# Minibinder design against the DjlA N-terminal domain-containing protein

The target is the co-chaperone DjlA N-terminal domain-containing protein from Spirosomataceae.

Target sequence: MLAFYQQLGKVFYGIAHVDGTVRFDEVEKLDTIVKNHWLPLEDTFDEFDTDSAYQIEIVFSWLNENDWDQSSILSDFKDYIKEHPKLFSKANRQLIYDTAEQIAESFHGMNKKEKSYLIELGHLLDD

Starting binder sequence: LEEEYFEVKEEFDENFSKFTILQEEYKKTDPSDKEKRKEIKEKIREQIKKLIELMRKLKSLREKIKNQ

Backbone model:
């Protein structure tokens, strides 16, 4: 559970950075989605009473500020899903994919690298 | 302006490291030691609040630098 929002921060950094550069539009899209869709779900993860879903943005920001290599992100995410299946309800899987897709579409539509990333992410979430 | 950005970034990175250390401490704490786990959770919560503050400062400073 502590790592759940952090893994999401990594995954969303992966789609935003897949071209080598994180765009402002992608950062703004993530901020909007966290506020509108992830923060309202926080009551479901009652361990850290306030602002826990902001961990998505915190980890994203740290990875971006440090130009983190995104190449292992999805393989690490696959292992995390396997270890924590209860956290990946159908609703959570859909929200994760939709968030990544919206980030990919936020800057001039979706290119080949972003499409490839989303296909792989979709496979991991459908499993 | 750039000087302020790097000062805030350094503080953000330092506090992110503290946050990571607290999470590892939590993982290593025996689940039956409820008092110790509660203490660490409170520290983690305070660290999250600080990181949110610093993240918002970094975002604001990035916008100002971009608009120069």
């Amino acid at each position: 559970m502590l790592a759940f929002y952090q893994q999401l921060g990594k995954v969303f950094y992966g789609i935003a950075h897949v071209d080598g550069t994180v765009r402002f539009d992608e950062v703004e899209k993530l901020d909007t989605i966290v506020k509108n869709h992830w923060l309202p779900l926080e009551d479901t993860f009652d361990e850290f009473d306030t602002d826990s879903a902001y961990q998505i943005e915190i980890v994203f920001s740290w990875l971006n500020e440090n130009d983190w290599d995104q190449s292992s992100i999805l393989s690490d995410f696959k292992d995390y899903i396997k270890e924590h299946p209860k956290l990946f309800s159908k609703a959570n899987r859909q929200l994760i994919y939709d968030t990544a897709e919206q980030i990919a579409e936020s800057f001039h539509g979706m290119n080949k690298k972003e499409k490839s990333y989303l296909i792989e992410l979709g496979h991991l979430l459908d499993d | 302006l750039e000087e302020e950005y790097f000062e805030v970034k350094e503080e953000f990175d330092e506090n992110f490291s503290k946050f990571t250390i607290l999470q590892e401490e939590y993982k290593k704490t025996d689940p039956s030691d409820k008092e110790k786990r509660k203490e660490i959770k409170e520290k983690i919560r305070e660290q999250i609040k600080k990181l949110i503050e610093l993240m918002r400062k970094l975002k604001s400073l990035r916008e100002k630098i971009k608009n120069q």

All structures and binding outcomes described here are computed predictions, not measurements.

## 1. I52→M

The first candidate carries I52→M in the binder's second helix, and predicted affinity is essentially unchanged. Isoleucine rests against the target's Y54. The longer methionine keeps that contact and also reaches the target's I58, while the binder's E63 loses touch with the target's F24. Either hydrophobic side chain appears adequate here. The starting sequence remains the working design.

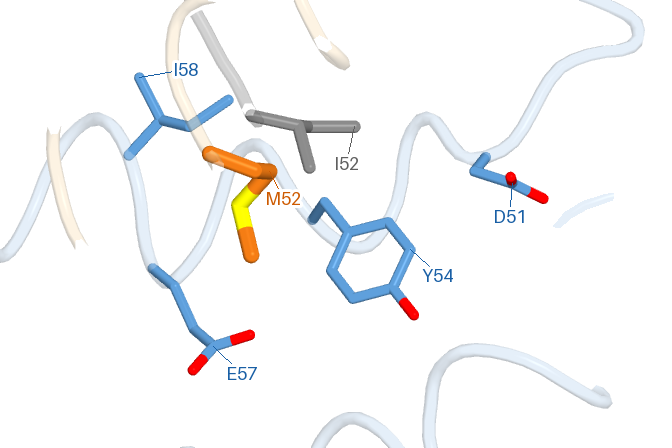
Binder mutation I52→M beside target residues D51, Y54, E57 and I58, with the old side chain in gray, the new one in orange and the target's residues in blue. Only one of the repeated predictions is pictured each time, with dashes for its possible hydrogen bonds; the text follows the consensus of the predictions, so the two can differ.

## 2. L51→V and R56→Y

With L51→V and R56→Y, both in the second helix, computed binding stays about level. Valine touches the target's I58, as leucine does. At binder position 56, arginine's hydrogen bond to the target's Y54 gives way to a tyrosine that packs against Y54 and hydrogen-bonds to the target's D31. The mutations could both be neutral or could offset each other. Neither is kept from this candidate.

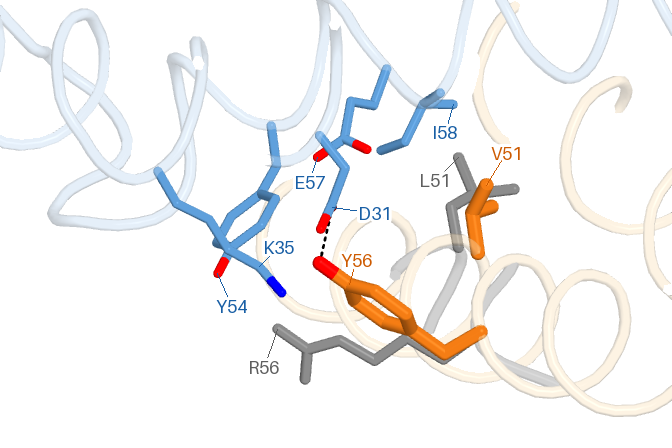
L51→V and R56→Y with target residues D31, K35, Y54, E57 and I58.

## 3. D13→E and I52→R

Pairing D13→E in the first helix with I52→R in the second gives a predicted loss. The binder's D13 hydrogen-bonds to the target's N66, whereas glutamate, one carbon longer, only grazes N66 and W62. Arginine still lies against the target's Y54 but brings a positive charge near the target's K35. Binder contacts from I48 and E63 also disappear, although K9 gains a backbone hydrogen bond. Either the missing N66 bond or charge repulsion could be responsible, and both mutations are dropped.

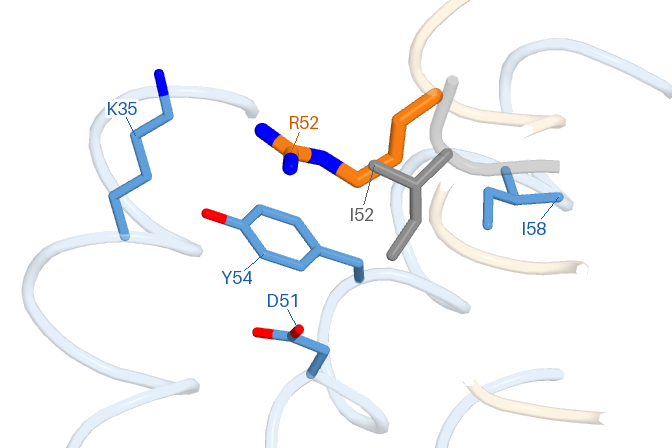
I52→R among target residues K35, D51, Y54 and I58.

## 4. F16→I and Q23→N

This candidate makes two mutations in the first helix, F16→I and Q23→N, and is predicted to bind more weakly. The binder's F16 spans a hydrophobic patch formed by the target's I58, V59 and W62, of which isoleucine reaches only W62. Asparagine preserves glutamine's hydrogen bond to the target's Q6. Reduced packing at position 16 is therefore the likelier cause, though it is not isolated here. The working design stays as it is.

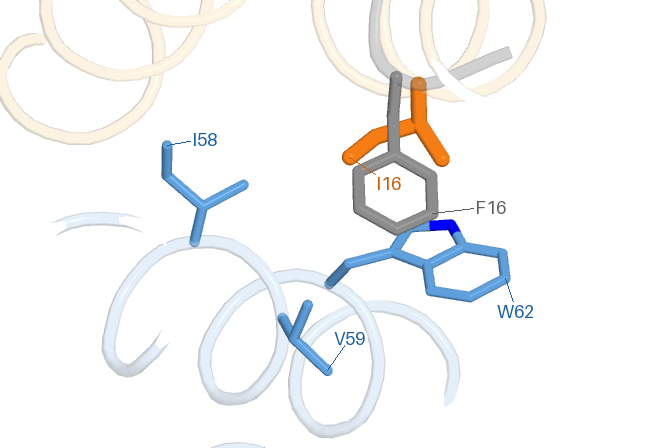
F16→I facing target residues I58, V59 and W62.

## 5. K41→E and L58→G

When K41→E and L58→G enter the second helix, predicted affinity falls sharply. The candidate yields no reliable bound structure, so only the original contacts can guide interpretation. The binder's K41 lies against the target's F48, in an acidic loop that could repel glutamate. The binder's L58 rests on the target's E65, and glycine both removes that side chain and tends to destabilize helices. Either could do the damage, and neither is retained.

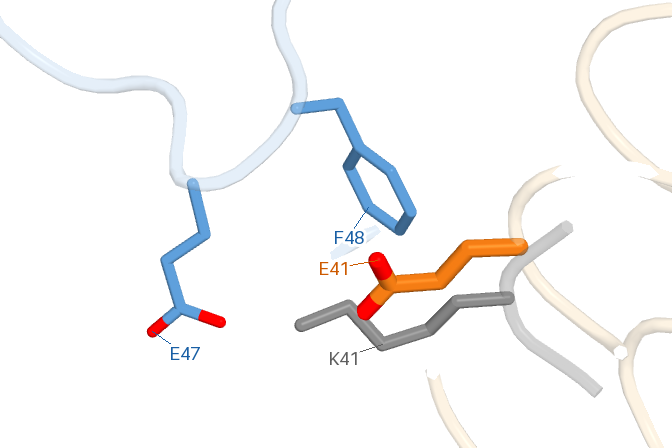
K41→E near target residues E47 and F48.

## 6. F16→L

On its own, F16→L produces a large predicted loss. No dependable binding arrangement emerges to replace the one in which phenylalanine covers the target's I58, V59 and W62. Together with the isoleucine candidate, this suggests that hydrophobicity alone is insufficient and that the patch needs a broad aromatic ring. The binder keeps F16.

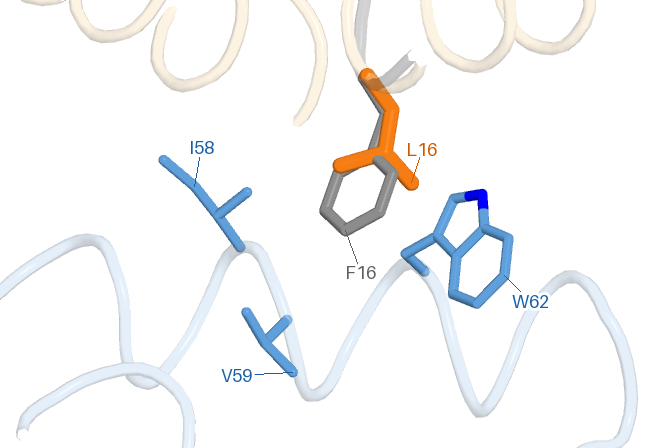
F16→L laid onto the working design's pose, with target residues I58, V59 and W62.

## 7. F16→L and E63→L

Combining F16→L with E63→L in the second helix is also expected to hurt severely. The binder's E63 touches the target's F24 and sits near the like-charged target residue E28, so leucine could in principle remove a repulsion. However, the complex again cannot be placed with confidence. Since F16→L is enough to cause that, little is learned about position 63. Both mutations are discarded.

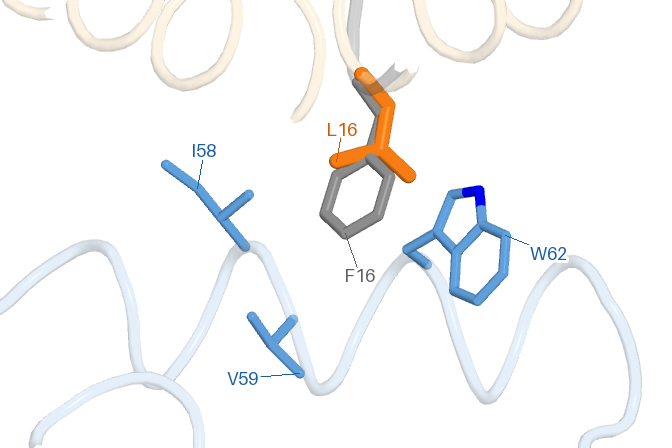
This candidate's F16→L overlaid on the working design's pose, beside target residues I58, V59 and W62.

## 8. R56→Y

With R56→Y as the sole mutation, computed binding goes up. In place of arginine's hydrogen bond to the target's Y54, tyrosine packs against the target's D31 and hydrogen-bonds to both D31 and K35. Its hydroxyl can donate and accept hydrogen bonds, which plausibly suits this acidic and basic pair. The binder's R45 also gains a salt bridge to the target's D49.

By comparison, L51→V appears to cancel this benefit in candidate 2. R56→Y joins the working design.

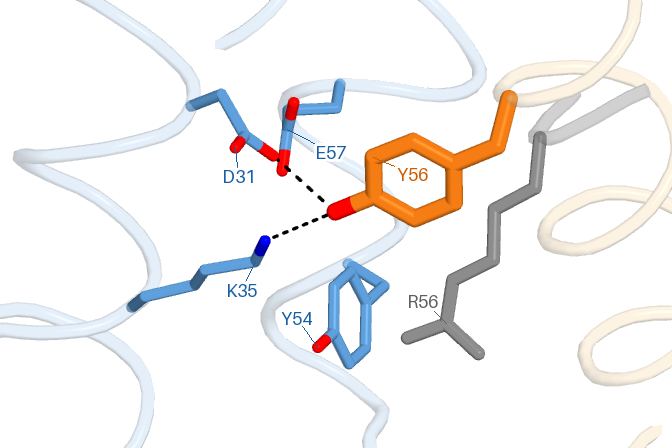
R56→Y with target residues D31, K35, Y54 and E57.

## 9. R45→M and I48→M

Predicted affinity falls with R45→M and I48→M, both in the second helix. M45 gives up arginine's salt bridge to the target's D49 and touches the target's D51 instead. The binder's I48 contacts the target's Q55, while M48 spreads across D51, S52, Q55 and I58. The wider contact brings no net benefit, perhaps because much of it sets nonpolar side chains against polar groups. The two effects cannot be separated, and the candidate is set aside.

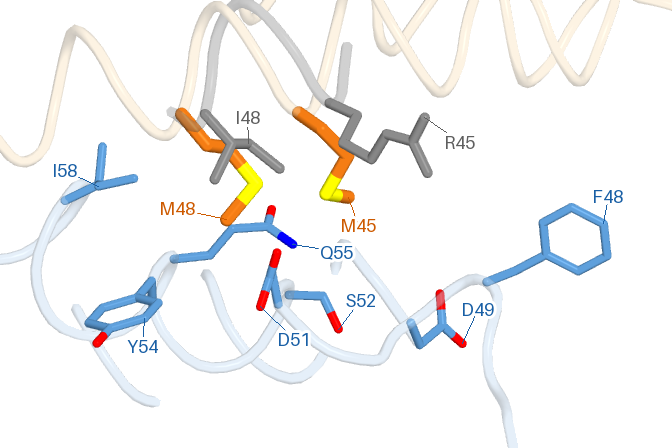
R45→M and I48→M with target residues F48, D49, D51, S52, Y54, Q55 and I58.

## 10. F12→M and R45→K

The candidate with F12→M in the first helix and R45→K in the second is predicted to bind far more weakly. The binder's F12 packs against the target's S61 and W62, but methionine holds only W62. Lysine keeps the salt bridge to the target's D49 and adds contact with F48. Amid other shifts, the binder's F16 loses the target's V59, and Y56 loses its bond to the target's K35. Removal of the ring is the more likely cause, though unproven by this pair. Neither mutation is kept.

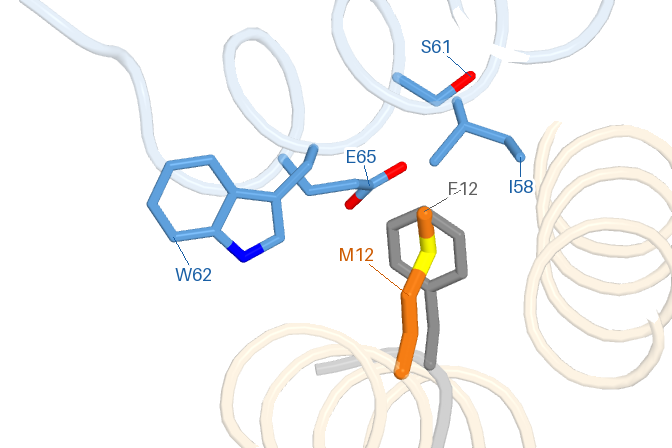
F12→M beside target residues I58, S61, W62 and E65.

## 11. L51→M

The single mutation L51→M is expected to hurt. Methionine meets the target's I58 just as leucine does, but the surrounding contacts rearrange. A few form, while binder residues F16, I48 and Y56 lose their links to the target's V59, Q55 and D31, respectively. Given the apparent cost of valine too, leucine's shape may be what seats the neighbouring side chains well. L51 stays.

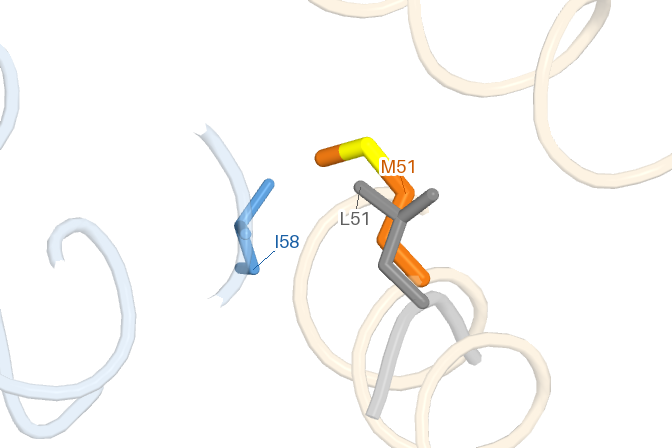
L51→M next to target residue I58.

## 12. R45→N and R62→K

Two mutations in the second helix, R45→N and R62→K, bring a predicted gain. Asparagine abandons the salt bridge to the target's D49 and only brushes the loop at F48, D49 and T50. Lysine preserves arginine's salt bridge to the target's E65, and the binder's Y5 now packs against E65 as well. These contacts do not clearly explain the gain, but they suggest that the D49 bridge is dispensable. Both mutations enter the working design.

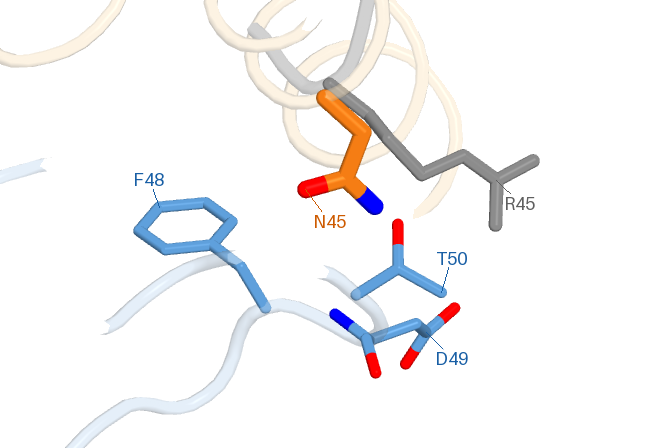
R45→N beside target residues F48, D49 and T50.

## 13. F12→A

Computed binding goes down steeply with F12→A. Alanine leaves just a methyl group where the ring meets the target's S61 and W62, and no trustworthy complex is obtained. Because alanine favors helices, lost packing is a more plausible explanation than a disrupted helix. This also strengthens the suspicion about F12→M in candidate 10. The working design retains F12.

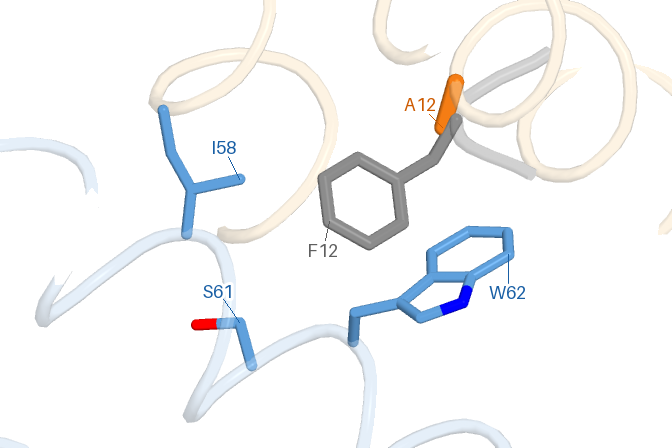
F12→A with target residues I58, S61 and W62.

## 14. F19→Y and E63→R

With F19→Y in the first helix and E63→R in the second, the binder is predicted to bind more tightly. Tyrosine keeps phenylalanine's packing against the target's Q55, and its hydroxyl adds hydrogen bonds to the target's Q6 and Q55. E63 makes only marginal contact with the target's F24, whereas arginine packs against it, and a positive charge may better suit this acidic region. Either or both could contribute, and both are carried forward.

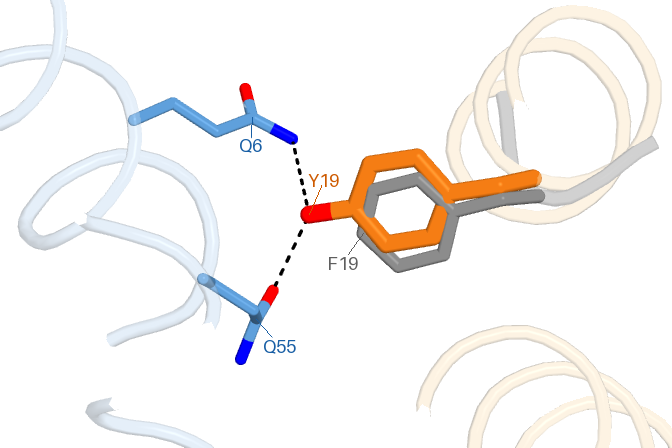
F19→Y with target residues Q6 and Q55.

## 15. D13→N

D13→N leaves predicted affinity about where it is. Asparagine, similar in length to aspartate, maintains the hydrogen bond to the target's N66 and adds one to W62. The binder's K9 also bonds to the backbone of the target's E65. The extra bonds bring no evident advantage, and a negative charge seems unnecessary here. D13 remains in the working design.

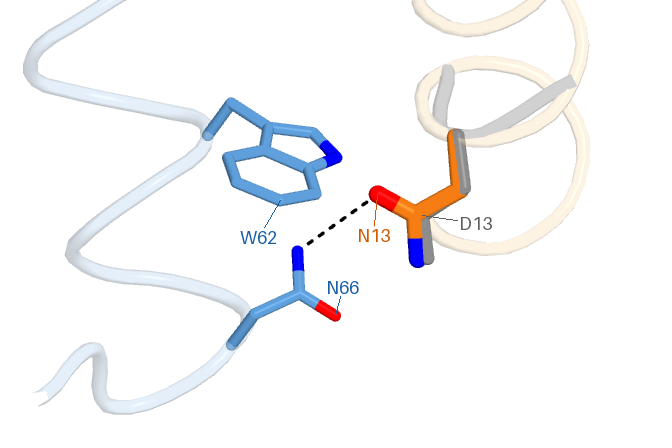
D13→N with target residues W62 and N66.

## 16. D13→N and K59→Q

Adding K59→Q in the second helix alongside D13→N makes no appreciable difference to computed binding. N13 again bonds to the target's W62 and N66. Glutamine keeps lysine's contact with the target's V27 but loses its salt bridges to D31 and E57. Since D13→N alone is neutral, those bridges seem to add little, possibly because water competes for the charges. Neither mutation is adopted.

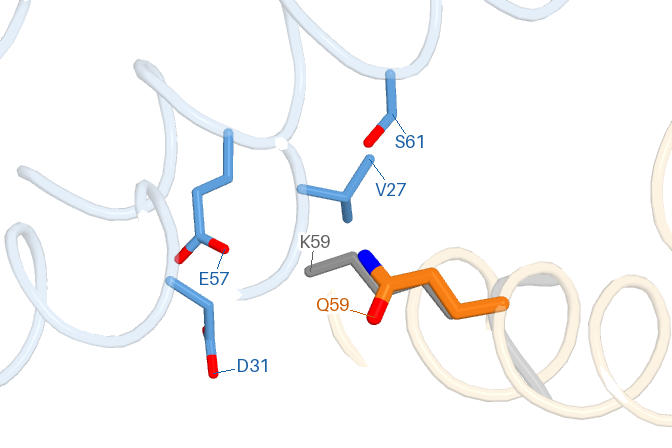
K59→Q among target residues V27, D31, E57 and S61.

## The resulting design

The best design is candidate 14, which carries F19→Y, R45→N, R56→Y, R62→K and E63→R. It is predicted to bind far more tightly than the starting binder, and its interface is modelled with confidence.

Final binder sequence: LEEEYFEVKEEFDENFSKYTILQEEYKKTDPSDKEKRKEIKEKINEQIKKLIELMYKLKSLKRKIKNQ

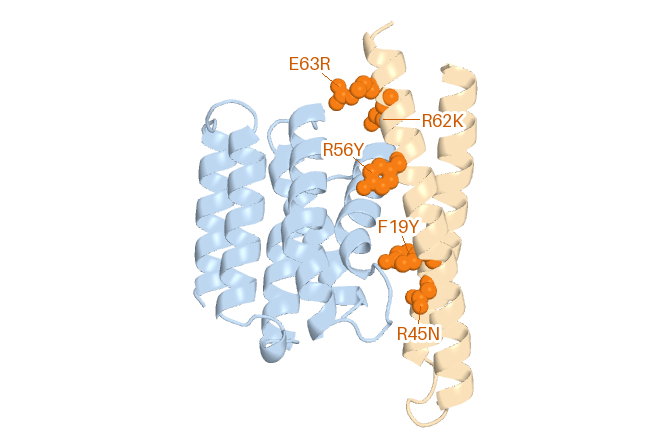
The whole final complex, with the target in pale blue, the binder in pale orange and the side chains that differ from the start as orange spheres.

## What this target wants from a binder

The predictions favor an aromatic core, with binder F12 and F16 covering the target's I58, V59, S61 and W62. Leucine is preferred at binder position 51, against the target's I58, while position 52 accepts isoleucine or methionine.

Around this core, the models favor tyrosines that both pack and hydrogen-bond. Binder Y56 at the target's D31 and K35 has the clearest support. Y19 at the target's Q6 and Q55 is supported only jointly with binder R63 at the target's F24, and binder N45 only jointly with K62, which pairs with the target's E65. Binder position 13 takes aspartate or asparagine to reach the target's N66.

The main things to avoid are non-aromatic replacements at binder positions 12 and 16, and valine or methionine at 51. K41→E, L58→G, I52→R, D13→E and the methionines at 45 and 48 deserve caution, though each appears only within a pair predicted to hurt. Extra contacts alone are a poor guide, and salt bridges from binder positions 45 and 59 appear expendable in these predictions.